Client: The target is amicyanin-alpha from Methylorubrum extorquens: AGALEAVQEAPAGSTEVKIAKMKFQTPEVRIKAGSAVTWTNTEALPHNVHFKSGPGVEKDVEGPMLRSNQTYSVKFNAPGTYDYICTPHPFMKGKVVVE

The starting minibinder is: NNHVHFSEEEREYYGKIAARKVWRGGLSEELKEFARLIIRERDKDFGFEVDEKEIDREAKRFVKSVKSEEELSMFFEVAAEEKPYLFAEFLKKL

Predicted complex (target, then binder):
């Protein structure tokens, strides 16, 4: 599998990042390689997770737009720092640090 | 100087004022210029090399994506919290 891998359902034990108030509510998360992060949009404005850098991110990796209560889960297999934004909202940023 | 700080009430108040002026005044170019500054700072925070062409593209995308005054108010509220100096400078230009 690649360095990061979108999955259909939140894996057991995945780290949750809520999206509300036009922010990623946990802007920095630290996880072990092989672990997953699940983003949940909890507000009416649509948001996504758009990776800008990291192992396996040679160009942008743009996740799907999430409507209210929709989720996006990604398993991170390669250690490194993965920086991301919300595509339409330039102030929204976060990172996943994989060890 | 980067001593600028907005209380929660000030962020809501000035965020709404900025949103109203930008939305009702059709100040899309001014909003784009502000968004470029925000994106540049974001990229610096990430340790990215600054790519002005890509920053311009992202800023244009943001301006095009805004659907309401309320969305702008939320954006400016976050800007006042995360980059208060930049937001204060933007307010002076309105």
């Amino acid at each position: 599998a690649g360095a990061l891998e979108a999955v259909q359902e939140a894996p057991a034990g995945s780290t949750e990042v809520k999206i509300a108030k036009m922010k990623f509510q946990t802007p920095e998360v630290r996880i072990k390689a092989g672990s997953a992060v699940t983003w949940t949009n909890t507000e009416a404005l649509p948001h996504n997770v758009h990776f800008k850098s990291g192992p396996g991110v040679e160009k942008d990796v743009e996740g799907p737009m999430l409507r209210s209560n929709q989720t996006y889960s990604v398993k991170f297999n390669a250690p490194g720092t993965y920086d991301y934004i919300c595509t339409p909202h330039p102030f929204m940023k976060g990172k996943v640090v994989v060890e | 100087n980067n001593h600028v700080h907005f209380s929660e009430e000030e962020r809501e108040y000035y965020g709404k004022i900025a949103a109203r002026k930008v939305w009702r005044g059709g100040l899309s170019e001014e909003l784009k210029e502000f968004a470029r500054l925000i994106i540049r700072e974001r990229d610096k925070d990430f340790g990215f090399e600054v790519d002005e062409k890509e920053i311009d593209r992202e800023a244009k995308r943001f301006v095009k994506s805004v659907k309401s005054e309320e969305e702008l108010s939320m954006f400016f509220e976050v800007a006042a919290e995360e980059k208060p100096y930049l937001f204060a400078e933007f307010l002076k230009k309105l």

Consultant: All structures and binding outcomes here are computed predictions, not experimental measurements.

Client: Does the binder mutant Phe48→Arg + Val78→Phe outperform the starting design?

Consultant: No, it is predicted to underperform. Loop residue 48 leaves target Lys52 and Ser53 and puts a positive charge near target Lys93. Position 78 in helix 4 adds target Met22 to its packing. Repulsion may outweigh that gain, but neither swap is isolated.

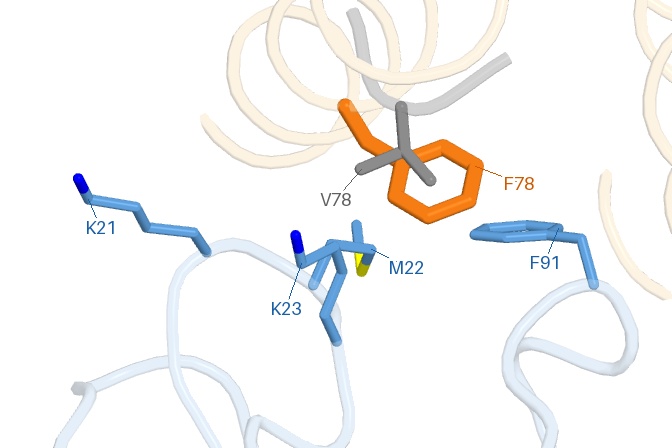
Val78→Phe near target Met22, Lys23 and Phe91, with the old side chain gray, the new one orange and target residues blue. Dashes in these pictures mark polar contacts in a single prediction; the discussion ignores those that don't recur across predictions.

Client: What does Phe46→Tyr + Glu82→Phe do to complex formation?

Consultant: It is predicted to be strongly disfavoured. The original Phe46 rests against target Asp83 and Ile85, and Glu82 pairs with target Lys23. Disturbing either could be costly, but the mutant has no reliable modelled placement to inspect.

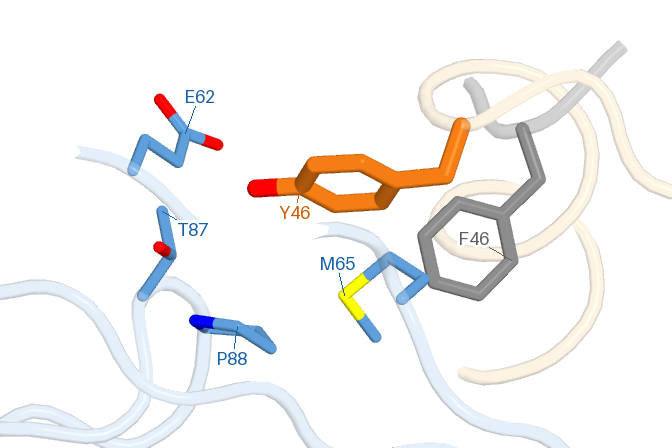
Phe46→Tyr, with the old binder laid onto the new pose, near target Glu62, Met65, Thr87 and Pro88.

Client: Does Phe48→Arg + Glu71→Thr enhance affinity over the start?

Consultant: Yes, predicted affinity rises, making this the working design. Arg48 now hydrogen-bonds to the backbone of target Lys52, despite their like charges. In helix 4, the shorter Thr71 gives up a hydrogen bond to target His89 and only grazes target Met22 and Leu45. These contacts don't establish which swap helps.

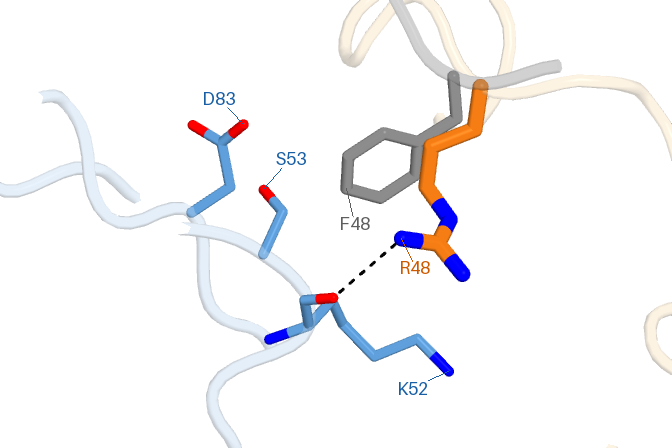
Phe48→Arg near target Lys52, Ser53 and Asp83.

Client: Is it fair to say Val78→Tyr outperforms the working design?

Consultant: Yes, it is predicted to bind better, and it is kept. Valine touches only target Lys23, whereas tyrosine also lies against target Phe91 and hydrogen-bonds to its backbone. The ring probably covers surface that valine is too short to reach.

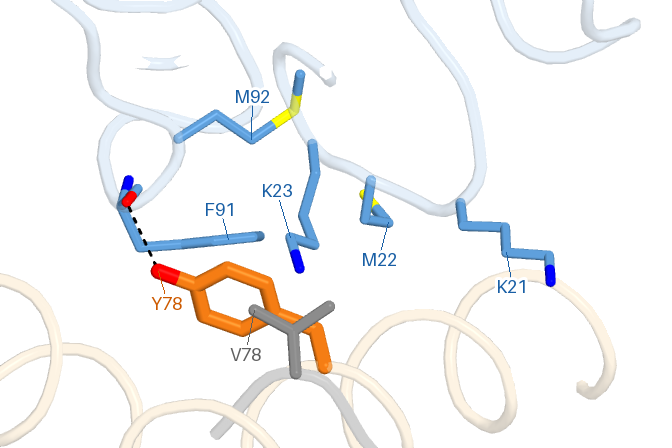
Val78→Tyr near target Met22, Lys23 and Phe91.

Client: What is the forecast for Ile38→Tyr + Asp45→Gln + Met74→Leu + Tyr78→Leu?

Consultant: Complex formation is predicted to suffer greatly. Neutral Gln45 loses the salt bridge to target Lys93, and Leu78 loses both the contact with target Lys23 and the backbone hydrogen bond. Position 38 still meets target Phe91, while 74 moves from target Leu45 to Met22. The whole binder shifts too, so blame is hard to assign.

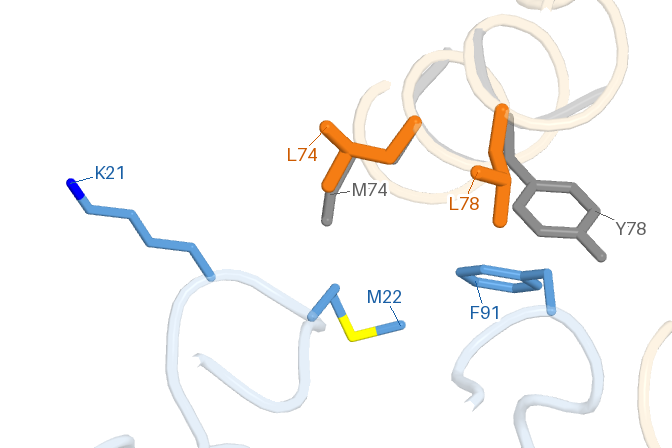
Tyr78→Leu + Met74→Leu, with the old binder laid onto the new pose, near target Lys21, Met22 and Phe91.

Client: Does Arg48→Ser show enhanced affinity?

Consultant: No, predicted affinity is comparable, so arginine stays. Serine removes a positive charge near target Lys52 but makes no lasting contact. Arg48 already lacks its earlier hydrogen bond in the working design, so there may be little to lose.

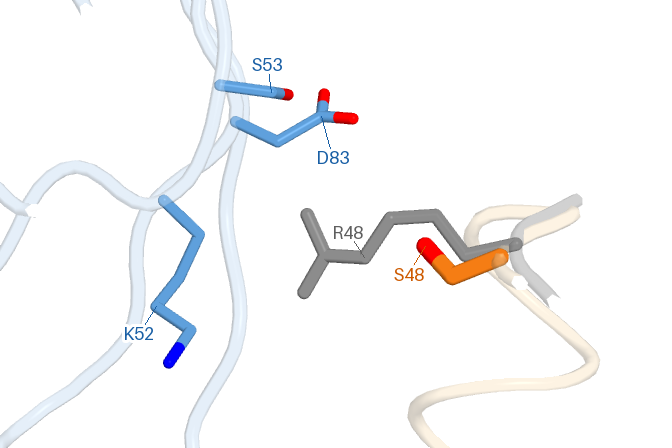
Arg48→Ser near target Lys52, Ser53 and Asp83.

Client: Does Tyr78→Phe outperform the working design?

Consultant: No, the predictions put them on par, and tyrosine remains. Phenylalanine still sits against target Lys23 and Phe91 but cannot make the hydrogen bond. That suggests the ring matters more than the hydroxyl.

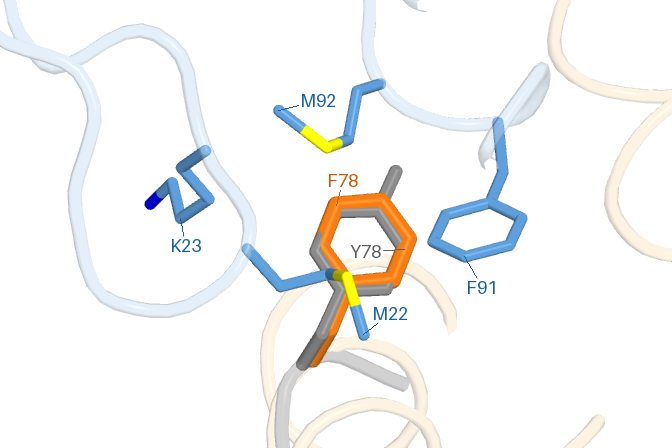
Tyr78→Phe near target Lys23 and Phe91.

Client: Predict the effect of Phe46→Tyr + Arg48→Gln + Glu54→Gln + Ser65→Met.

Consultant: The complex is expected to be much less favoured. Position 46 loses target Asp83 and Ile85, Gln48 has no stable partner, and binder positions 54 and 58 both lose salt bridges to target Lys52. Met65 gains packing against target Pro88, apparently too little to compensate.

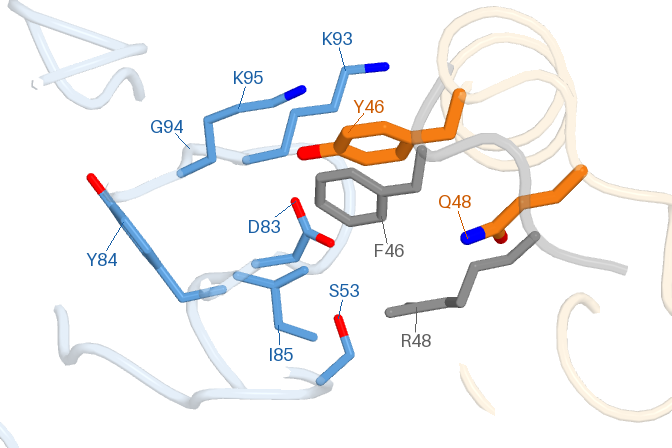
Phe46→Tyr + Arg48→Gln near target Asp83, Ile85 and Lys93.

Client: Is affinity higher with Gly15→Ala + Arg48→Tyr + Lys60→Glu + Tyr78→Arg?

Consultant: No, computed affinity falls sharply. Arg78 hydrogen-bonds to the backbone of target Met22, but replaces a ring with a positive charge beside target Lys23, a plausible penalty. Tyr48 leans on target Lys52, and positions 15 and 60 have no persistent target contact. No swap can be singled out.

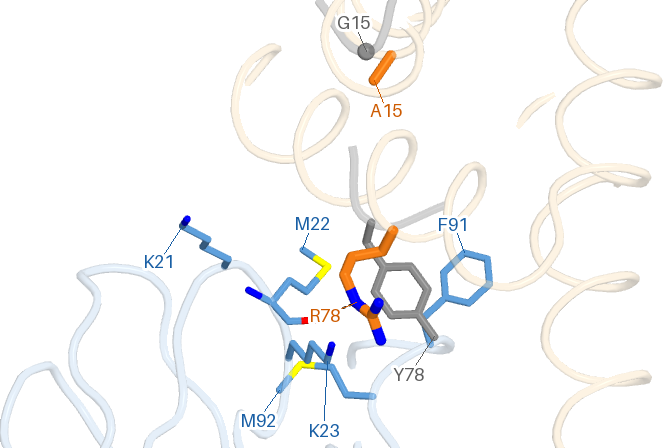
Tyr78→Arg + Gly15→Ala, with target Met22, Lys23 and Phe91.

Client: Would you say Leu91→Ile in the binder beats the working design?

Consultant: No, modelled binding is about level, and the swap is dropped. Neither side chain engages the target from this spot in helix 5, which probably explains it.

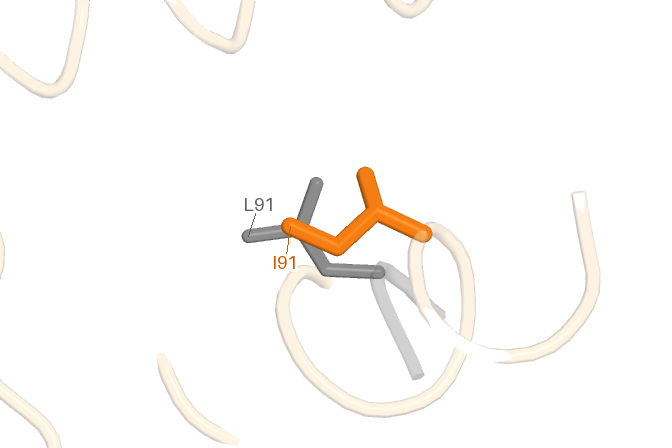
The binder's Leu91→Ile swap, with no target residue close enough to draw.

Client: How does Phe62→Ile affect complex formation?

Consultant: It is predicted to be heavily disfavoured. Phe62 in helix 3 nestles against the rings of target His89 and Phe91. Smaller, branched isoleucine probably cannot reproduce that aromatic fit, though the mutant gives no dependable pose to confirm this.

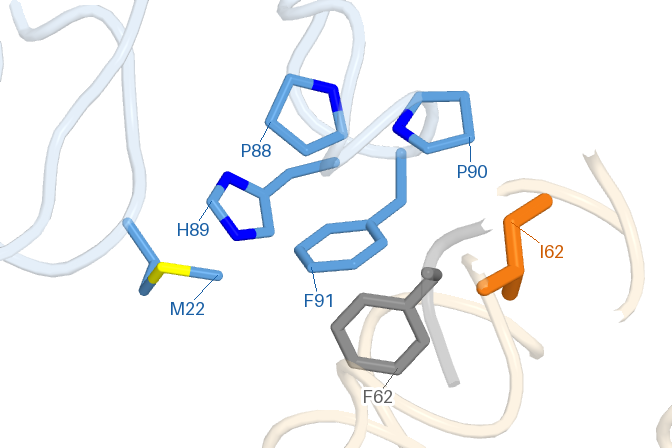
Phe62→Ile near target His89, Pro90 and Phe91.

Client: Does Glu33→Asn + Arg42→Met + Tyr78→Phe + Pro84→Gly enhance affinity?

Consultant: Yes, predicted affinity improves, and all four swaps enter the working design. In helix 2, Met42 gives up arginine's contact with target Ile85 and its hydrogen bond to target Pro90, but stays against target Lys93. That lysine's salt bridge passes from binder Asp45 to Asp43. Phe78 covers target Met22, Lys23 and Phe91, while positions 33 and 84 make no regular contact. This mutant alone cannot apportion credit.

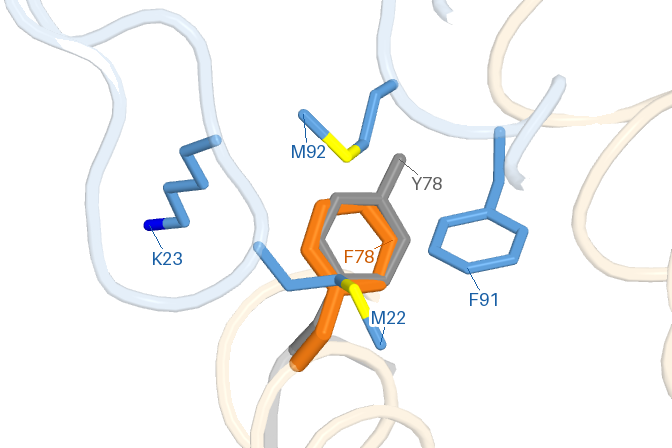
Tyr78→Phe near target Met22, Lys23 and Phe91.

Client: Does Met42→Tyr + Phe46→Arg outperform that design?

Consultant: No, it is predicted to fall far short. In the working design both residues touch target Lys93, and Phe46 also meets target Pro27 and Gly94. Added bulk and positive charge may be unwelcome beside that lysine, but the mutant's placement is too uncertain to tell.

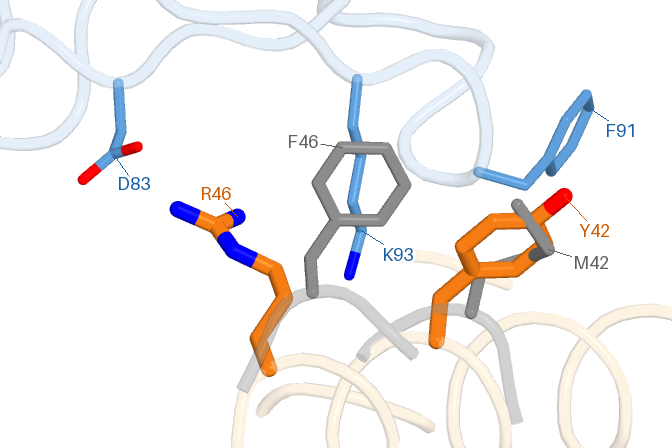
Met42→Tyr + Phe46→Arg, with the old binder laid onto the new pose, near target Asp83, Phe91 and Lys93.

Client: What do you expect from Met42→Arg alone?

Consultant: Complex formation is predicted to be disfavoured, so methionine stays. Arginine regains its hydrogen bond to the backbone of target Pro90, but binder Ile39 loses target Phe91, and target Lys93 switches back from binder Asp43 to Asp45. This reversal isolates a benefit from Met42, perhaps because a flexible, uncharged chain sits more comfortably along the lysine.

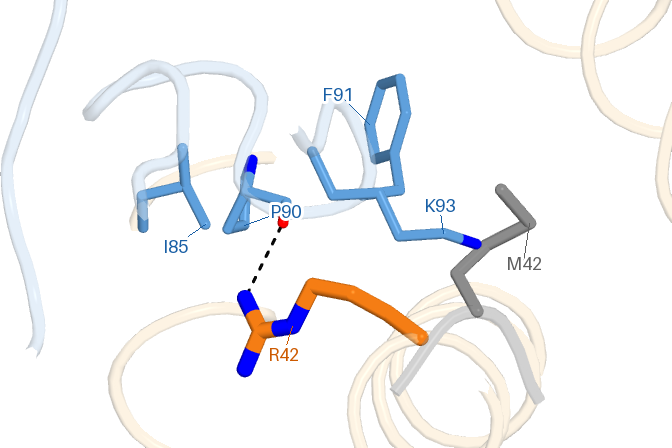
Met42→Arg near target Ile85, Pro90, Phe91 and Lys93.

Client: Does Asp43→Ala + Arg48→Phe + Thr71→Glu + Phe78→Val raise affinity?

Consultant: No, expected affinity is greatly diminished. Ala43 cannot form the salt bridge to target Lys93. Phe48 packs well but lacks the hydrogen bonds that Arg48 now makes to the backbone of target Tyr84 and Gly94. Val78 loses target Met22 and Phe91. Together these losses probably outweigh Glu71's restored hydrogen bond to target His89.

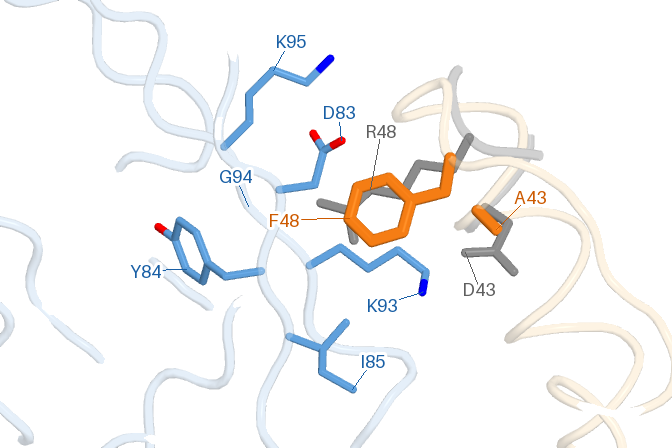
Arg48→Phe + Asp43→Ala near target Asp83, Tyr84, Lys93 and Gly94.

Client: Is Met74→Leu + Phe78→Tyr better than the working design?

Consultant: No, predicted performance is on par, and neither swap is kept. Leu74 retains target Leu45 and adds target Met22, while Tyr78 hydrogen-bonds to the backbone of target Phe91. Again the hydroxyl seems to add little.

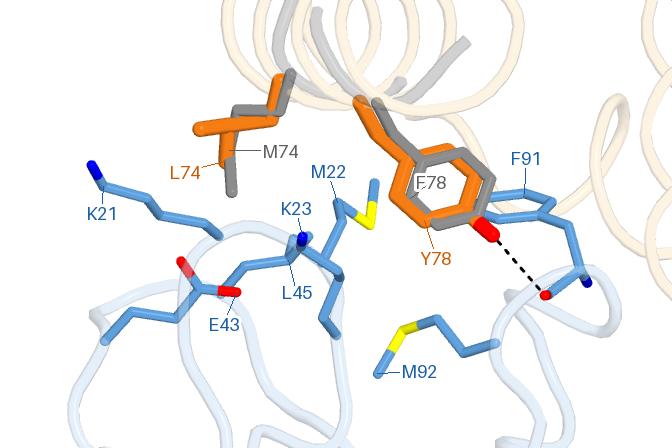
Phe78→Tyr + Met74→Leu near target Met22, Lys23, Leu45 and Phe91.

Client: And how does Met74→Lys affect the complex?

Consultant: It is predicted to leave complex formation about unchanged, so methionine remains. Lysine trades contact with target Leu45 for target Met22, presumably using the hydrocarbon part of its chain. The position appears tolerant.

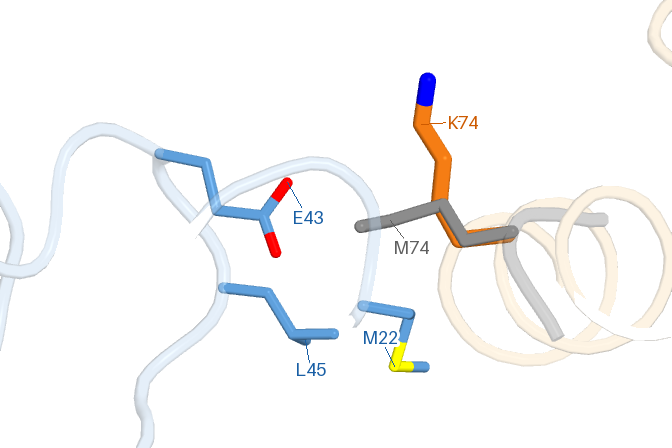
Met74→Lys near target Met22, Glu43 and Leu45.

Client: Which design is best overall?

Consultant: The working design, with Glu33→Asn + Arg42→Met + Phe48→Arg + Glu71→Thr + Val78→Phe + Pro84→Gly. It is predicted to bind far better than the start, with a confidently modelled interface: NNHVHFSEEEREYYGKIAARKVWRGGLSEELKNFARLIIREMDKDFGREVDEKEIDREAKRFVKSVKSEETLSMFFEFAAEEKGYLFAEFLKKL

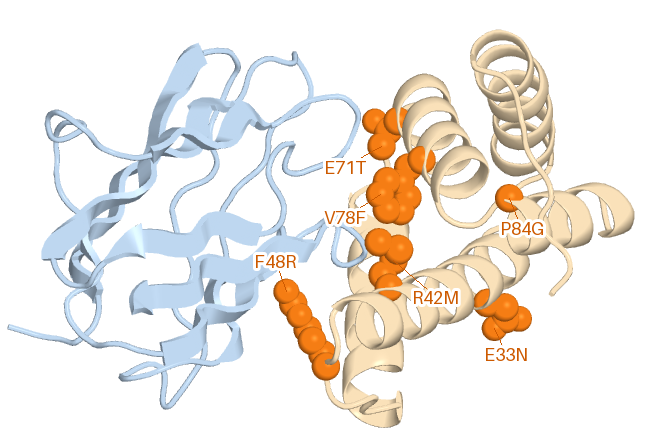
The final complex, with the target pale blue, the binder pale orange and side chains that differ from the start as orange spheres.

Client: What does this target want from a binder?

Consultant: The predictions favour hydrophobic packing around the target's His89, Pro90 and Phe91 loop, supplied by binder Ile39, Phe62, Phe75 and a ring at 78, either phenylalanine or tyrosine. Beside target Lys93, they prefer methionine to arginine at binder position 42, with binder Phe46 packing nearby and Arg48 reaching the target backbone.

The favoured design also meets the target's lysines with acids: binder Asp43 pairs with Lys93, binder Glu54 and Glu58 with Lys52, and binder Glu81 and Glu82 with Lys23. None of these pairs is tested alone.

The predictions argue against isoleucine at 62. Less certainly, because the swaps come in groups, they discourage replacing Phe46, removing interface acids, or putting an aliphatic or positively charged side chain at 78.